Client: My target is the tryptophan synthase alpha chain from Bacillales: MNRIEQTFSILQSNNKKAFIPYILAGDGGLNSLVDRLSILERFGASAIEVGVPFSDPVADGPTIQQAGLRALQNGTTLKGIIAELEKAREIISIPILLMTYLNPIYSYGIDKFVHDIRSAGVDGCIIPDLPIEEEEIITPQLEEAQIELIRLVTLTTPLERVKTISSKGRGFLYTVTVKGITGVRNEYDAKLQQFLKTVKEISPIPVMAGFGISTKEQMAELTEYCDGVIVGSKIVDLFAQNGLSEMEELMSSFKQETKLV

My starting nanobody, numbered sequentially like the target, is: QVQLVESGGGLVQAGDSLRLSCAASGLTLSGFNLGWFRQAPGREREFVASIGRFGGSTYGTDSVKGRFAISRDNAKNTMYLQMNSLKPEDTAVYYCAAERFGSSLELTIYWGQGTQVTVSS

In silico complex, binder last:
Amino acid sequence: MNRIEQTFSILQSNNKKAFIPYILAGDGGLNSLVDRLSILERFGASAIEVGVPFSDPVADGPTIQQAGLRALQNGTTLKGIIAELEKAREIISIPILLMTYLNPIYSYGIDKFVHDIRSAGVDGCIIPDLPIEEEEIITPQLEEAQIELIRLVTLTTPLERVKTISSKGRGFLYTVTVKGITGVRNEYDAKLQQFLKTVKEISPIPVMAGFGISTKEQMAELTEYCDGVIVGSKIVDLFAQNGLSEMEELMSSFKQETKLV
Amino acid sequence: QVQLVESGGGLVQAGDSLRLSCAASGLTLSGFNLGWFRQAPGREREFVASIGRFGGSTYGTDSVKGRFAISRDNAKNTMYLQMNSLKPEDTAVYYCAAERFGSSLELTIYWGQGTQVTVSS
Repeated sequence: MNRIEQTFSILQSNNKKAFIPYILAGDGGLNSLVDRLSILERFGASAIEVGVPFSDPVADGPTIQQAGLRALQNGTTLKGIIAELEKAREIISIPILLMTYLNPIYSYGIDKFVHDIRSAGVDGCIIPDLPIEEEEIITPQLEEAQIELIRLVTLTTPLERVKTISSKGRGFLYTVTVKGITGVRNEYDAKLQQFLKTVKEISPIPVMAGFGISTKEQMAELTEYCDGVIVGSKIVDLFAQNGLSEMEELMSSFKQETKLV
Repeated sequence: QVQLVESGGGLVQAGDSLRLSCAASGLTLSGFNLGWFRQAPGREREFVASIGRFGGSTYGTDSVKGRFAISRDNAKNTMYLQMNSLKPEDTAVYYCAAERFGSSLELTIYWGQGTQVTVSS
């Protein structure tokens, strides 16, 4: 049982929900990555999603665009990120998920990429531009290395396709927000809640909500319909503002006492 | 300014074919997953078909499988929906969409204005 499956097994046995923060590697410099991962584990993260920076601003909001530019200007590379993750594995025990688009993997070499992330102790990959029909590019290597491919669904994914995607999935199913829907401080609409409820009924694996979440109230509402939450921009903002107290408070209801011997 | 513009809709008889086009400006479609959606009066917008950014893999709902084919021409920055063996049930406004995940895995979707397809029996 890999770290991802162990984590969800423990959470389920304790009737707890998962919190998975996102950080962009190299924002704040690569030399801060291990520290940031350690802080997030200490504050109660169930797993951590680590993004690889890229320069395409079309799909990102201003906060993430600026974080990416800072990381790229600092010379952040995929090879450098993997090296820092290997160091981080020496002191953190929770799952690490690496998020990258497909082209950086191609440039690295698929076989070498999978070998190196396995050696670094990465537990899962998120490759958002890789549709289910094209997964064979990398799934033989990921399966051999026992690295989970985390699959995604959205509000625009038809339910028949959700069933197909979730039935192939291991680890958890990532339900992804649509840009420009509810605001960080606004209530979620009934359409989102119904979508999560339906996906949770369909999915044989844990369901995570990756929506523009910024408050404990929003998280409490969403976790009634799913197994946990993924929080991105808010975490990136809090690190940029040195808002560690606010971050700890945001995460406090997810902290569990199963960490470390 | 990002703009997606559909064309090729119209009134046809059951059994006819239509080809919808969607031309993009202000963004390069090759970086996006592409799809077609439709909305009949009084109903919610529903997914029809999609094509991945690499262009080799397509997916269509059961109601259109074997009849509709989505394609993309990245050189013309255009996507297409070939609709064959049209049925009255296919009557709807058809929307093209371009979607891409951002770095924090928020989905950005750009929508076209829509084109009417009406299939008479």

Consultant: All structures and binding outcomes here are computational predictions, and none has been measured.

Client: Is the R100I/S103H variant a gain or a loss for binding, in your view?

Consultant: A predicted gain, so it becomes the best design so far. Both substitutions are in CDR3. Ile100 gives up arginine's salt bridge to target Asp56 but stays against Ala59. His103 keeps serine's hydrogen bonding to target Asp60, reaches the backbone of Val52, and adds packing against Leu24, Ile64, Met99 and Tyr101. Filling that space may help, though neither substitution is tested alone.

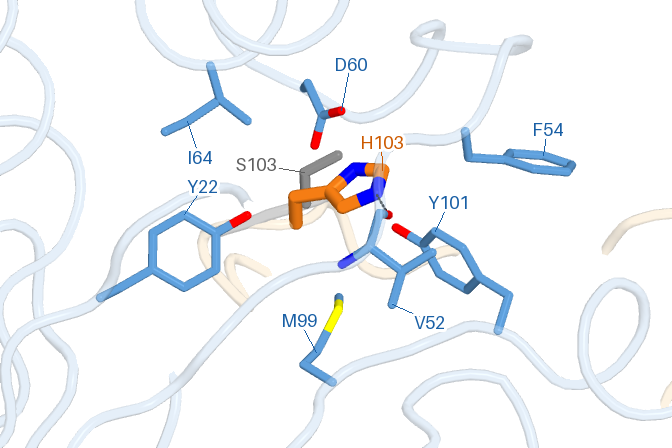
S103H beside target Tyr22, Asp60, Ile64 and Met99, with the old side chain gray, the new one orange and the target's residues blue. Only one of the repeated predictions is pictured each time, with dashes for its possible hydrogen bonds; the text follows the consensus of the predictions, so the two can differ.

Client: Does the I100V/S104G variant lose affinity for the target?

Consultant: No, predicted affinity is about the same, and the best design so far stands. In CDR3, the shorter Val100 still rests on target Ala59. Ser104 only grazes the target, and glycine likewise brushes Asp60 and Ile64. Neither the extra carbon of isoleucine nor the serine hydroxyl seems to contribute much.

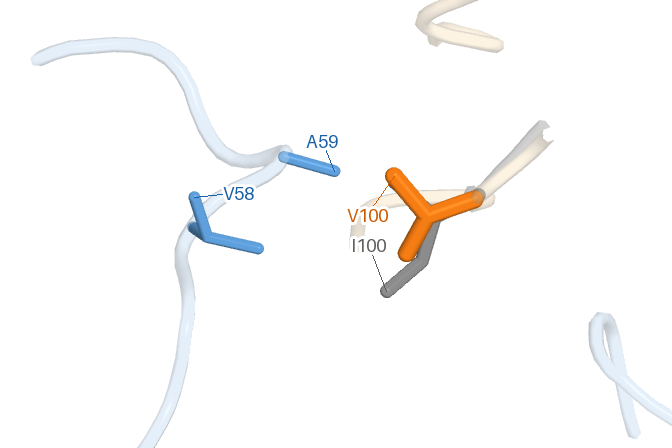
I100V with target Val58 and Ala59.

Client: I'm worried G102H/I109L might wreck binding. Should I be?

Consultant: Yes, binding is predicted to worsen sharply. Gly102 in CDR3 lies close to target Ala59, Asp60, Met99 and Tyr101. Histidine there packs against the first two and hydrogen bonds to the Asp60 backbone, while Leu109 keeps target Val178 and adds Thr156. Yet binder Phe54 loses target Ile137, and Gly55 loses its backbone hydrogen bond to Glu134. A side chain at 102 may shift how the nanobody sits, costing contacts over in CDR2.

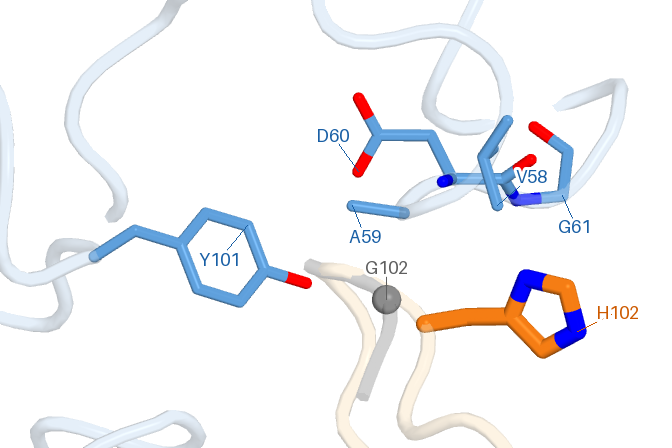
G102H among target Val58, Ala59, Asp60, Gly61 and Tyr101.

Client: So if I introduce L105F/L107P, does binding go down?

Consultant: Yes, it drops steeply in the prediction, and no reliable bound arrangement emerges. In the best design so far, CDR3's Leu105 sits in a hydrophobic pocket formed by target Met99, Ile126, Pro128, Leu152 and Tyr174. Leu107 packs against Thr154 and Val178 and pairs its backbone with Thr177 and Lys179. Phenylalanine may be too bulky for the pocket, and proline lacks the amide hydrogen used in backbone pairing. Either could be responsible.

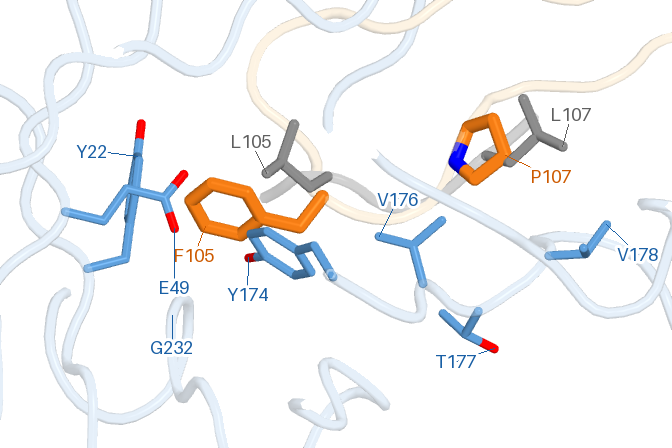
L105F/L107P laid onto the earlier design's pose, near target Tyr22, Glu49, Tyr174, Thr177 and Val178.

Client: Is the F54S/G102D variant worth pursuing for binding?

Consultant: No, it is predicted to bind worse. The binder's Phe54, in CDR2, covers target Leu102, Asp129 and Ile137, whereas serine merely skims Glu134. Binder residues 54 to 56 also lose their backbone hydrogen bonds to that glutamate. Asp102 forms a salt bridge with target Lys179, but that apparently cannot make up for the loosened CDR2.

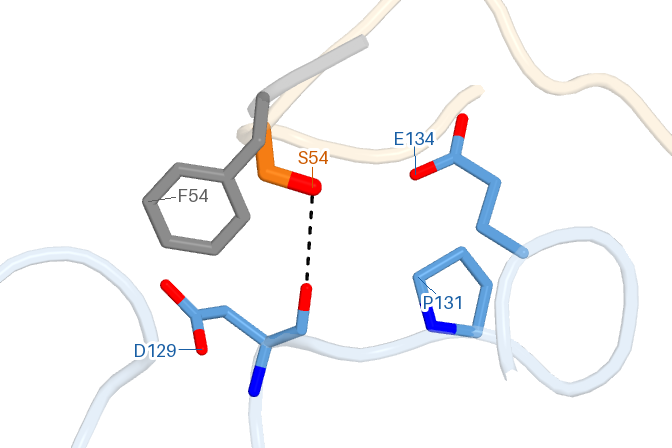
F54S with the old binder laid onto the new pose, beside target Asp129, Pro131 and Glu134.

Client: Would you call the F54L/L105V variant a gain or a loss?

Consultant: A large predicted loss. Leu54 still reaches target Leu102 and packs against Glu134, but lets go of Asp129 and Ile137. Val105 retains only Tyr174 of the five pocket residues that leucine contacts. Both replacements are hydrophobic, so I infer that reach and shape matter as well: valine branches too near the backbone to fill the pocket.

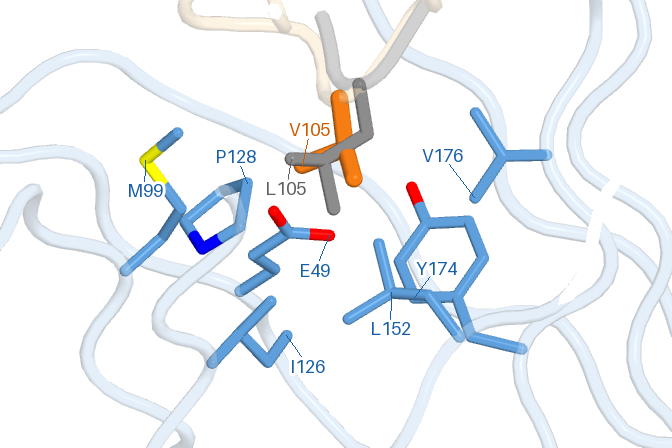
L105V with target Met99, Ile126, Pro128, Leu152 and Tyr174.

Client: Does the R53P/S104L variant lose affinity?

Consultant: Yes, the model says affinity is lost. Arg53 in CDR2 forms a salt bridge with target Asp129, which proline exchanges for packing on Pro131. Leu104 makes more contact than serine, meeting target Tyr22, Ile64, Gly232 and Ser233. The missing charge pair, a stiffened CDR2 or crowding at 104 could each outweigh that extra packing.

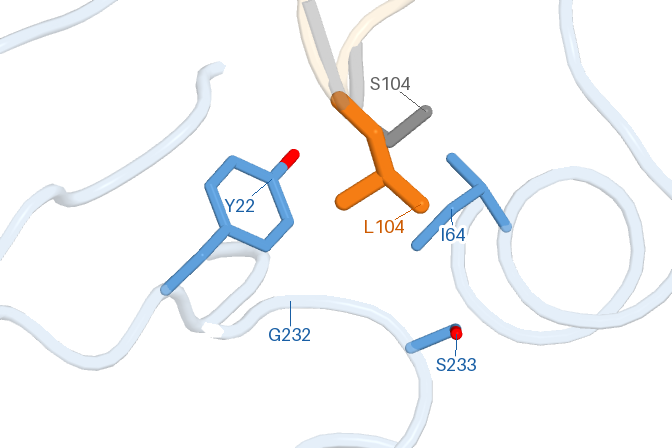
S104L with target Tyr22, Ile64, Gly232 and Ser233.

Client: Should I worry that S50P/Y59F/I100V might wreck binding?

Consultant: Yes, predicted binding is far worse, with no dependable placement on the target. Val100 was tolerated earlier, which points toward the two CDR2 substitutions. Tyr59 lies against target Glu133 and Arg161 and hydrogen bonds to Glu160, and phenylalanine has no hydroxyl to offer. Ser50 hardly reaches Arg161, but proline there could distort the strand supporting the loop.

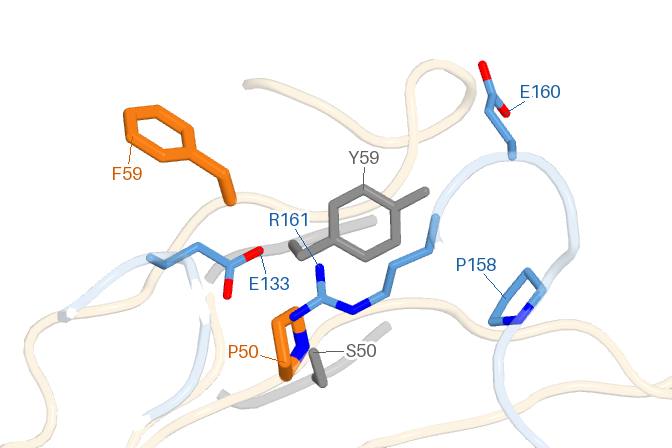
Y59F and S50P with target Glu133, Pro158, Glu160 and Arg161.

Client: If I introduce G55R/F101Y/H103S, does binding go down?

Consultant: No, it is predicted to go up, and this becomes the best design so far. Arg55 in CDR2 keeps glycine's backbone hydrogen bond to target Glu134, adds packing on Glu134 and Ile137, and forms a salt bridge with Glu136. A positive charge plausibly suits this acidic patch. In CDR3, the new Tyr101 retains phenylalanine's contacts with target Pro128, Leu152 and Val176, though not Thr154. Ser103 sheds histidine's packing but hydrogen bonds to target Tyr22, Asp60 and Tyr101, so the histidine ring is evidently dispensable here. The three substitutions share the credit.

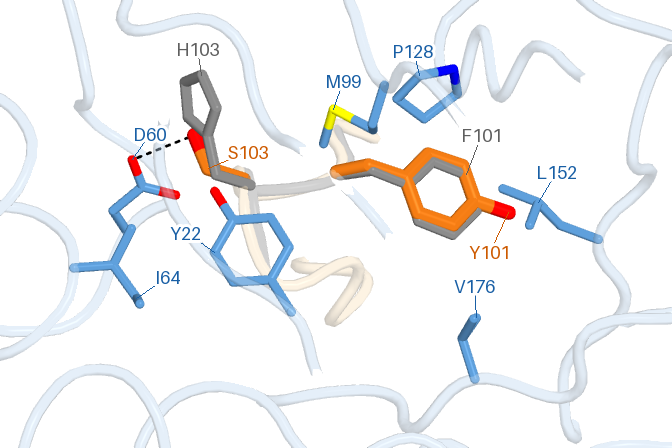
H103S and F101Y with target Tyr22, Asp60, Pro128, Leu152 and Val176.

Client: Is Y59S/Y101R/L105Y worth pursuing?

Consultant: No, it is expected to bind much worse. Ser59 keeps target Glu133 but loses Arg161. Arg101 holds only Pro128, giving up Leu152 and Val176, a nonpolar surface that probably suits a ring better than a charge. Tyr105 abandons leucine's pocket, instead contacting target Gly210 and Gly232 and hydrogen bonding to Thr177. Both CDR3 anchors are disturbed together.

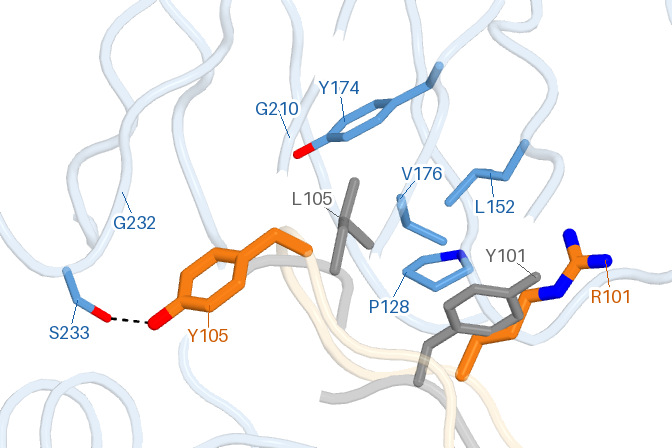
L105Y and Y101R with target Pro128, Leu152, Tyr174, Val176, Gly210 and Gly232.

Client: Is the S57R/Y59N variant a gain or a loss?

Consultant: Seemingly a large loss, going by the prediction. In CDR2, Arg57 preserves serine's contacts with target Glu133 and Glu134 and adds a salt bridge to Glu136. Asn59 loses the tyrosine's packing on Arg161, and framework Glu44 loses its salt bridge to target Lys191. These modest changes don't fully explain so large a drop, although Tyr59 is again among the residues replaced.

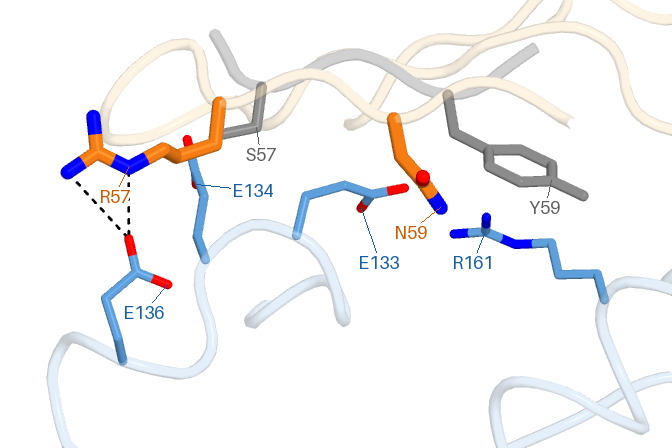
S57R and Y59N with target Glu133, Glu134, Glu136 and Arg161.

Client: Does the G52W/S104W variant lose affinity for the target?

Consultant: Yes, computed affinity falls. Trp52 in CDR2 packs on target Pro131, which glycine only grazes. Trp104 extends from serine's contact with target Ile64 to Tyr22, Gly210, Phe211 and Gly232. Meanwhile, binder Asn33 loses its contacts with Asp129 and Pro131. The two large rings may crowd an already close fit, despite the surface they add.

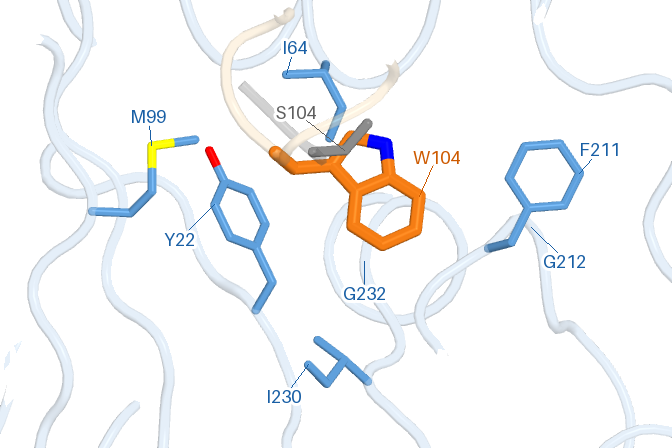
S104W with target Tyr22, Ile64, Met99, Phe211 and Gly232.

Client: I'm worried N33M/S104A might wreck binding. Should I be?

Consultant: No, it is predicted to enhance binding, making it the best design so far. In CDR1, Met33 packs against target Asp129, replacing asparagine's hydrogen bond to that residue's backbone and its contact with Pro131. That bond also vanishes in several poorer variants, but is apparently not essential. Ala104 keeps target Ile64 and adds Tyr22. A methyl group may supply nonpolar contact without the bulk of leucine or tryptophan, though Met33 could equally account for the gain.

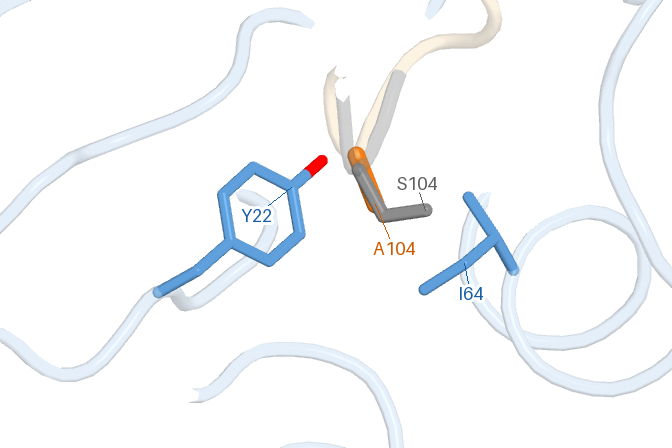
S104A with target Tyr22 and Ile64.

Client: So if I introduce R55K/S103K, does binding go down?

Consultant: No, it holds roughly steady in the prediction, so I keep the best design so far. Lys55 reproduces arginine's contacts, including the salt bridge to target Glu136. Lys103 forms a salt bridge with target Asp60, hydrogen bonds to Ser55 and packs against Leu24, Pro53 and Ile64, while losing serine's backbone bond to Tyr101. The cost of burying a charge may offset those additions.

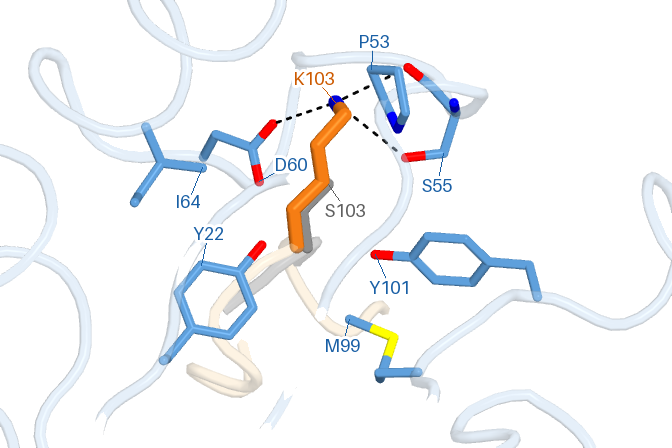
S103K with target Tyr22, Pro53, Ser55, Asp60, Ile64 and Tyr101.

Client: Which design comes out best overall?

Consultant: The one carrying N33M/G55R/R100I/F101Y/S104A, with position 103 back at serine. It is predicted to bind far better than the start, with a confidently modelled interface: QVQLVESGGGLVQAGDSLRLSCAASGLTLSGFMLGWFRQAPGREREFVASIGRFRGSTYGTDSVKGRFAISRDNAKNTMYLQMNSLKPEDTAVYYCAAEIYGSALELTIYWGQGTQVTVSS

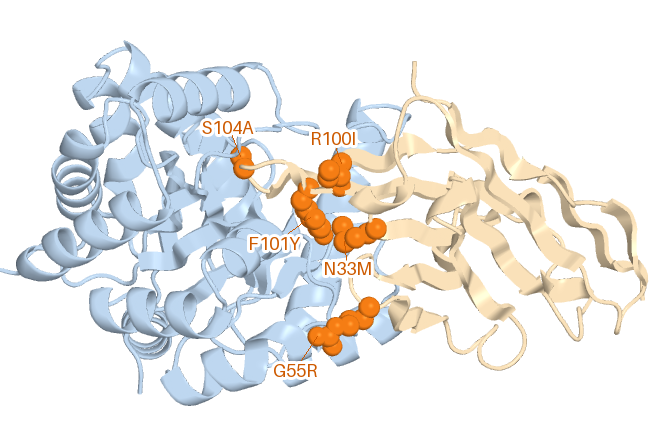
The whole final complex, with the target pale blue, the binder pale orange and the side chains that differ from the start as orange spheres.

Client: What does this target want from a binder?

Consultant: The predictions favor a CDR3 that fits the target's hydrophobic pocket closely: leucine at 105 against Met99, Ile126, Pro128 and Tyr174, an aromatic ring at 101 against Leu152 and Val176, and Leu107 pairing its backbone with Thr177 and Lys179. Around these, they favor glycine at 102, a small residue such as alanine at 104, and isoleucine or valine at 100. Position 103 is more forgiving, accepting serine, histidine or lysine, all of which interact with target Asp60.

In CDR2, they favor Arg53 opposite target Asp129, arginine or lysine at 55 opposite Glu136, and backbone hydrogen bonds to Glu134. Phe54 should cover target Leu102 and Ile137, and Tyr59 should lie against Glu133 and Arg161. Methionine suits position 33 in CDR1.

They disfavor variants with proline at 50, 53 or 107, bulk at 52, 102 or 104, arginine at 101, or replacements for Phe54, Tyr59 or Leu105. Since substitutions always come in combination, these single-position preferences are inferences. Extra contacts or salt bridges often fail to improve predicted binding, so preserve the anchors before adding to them.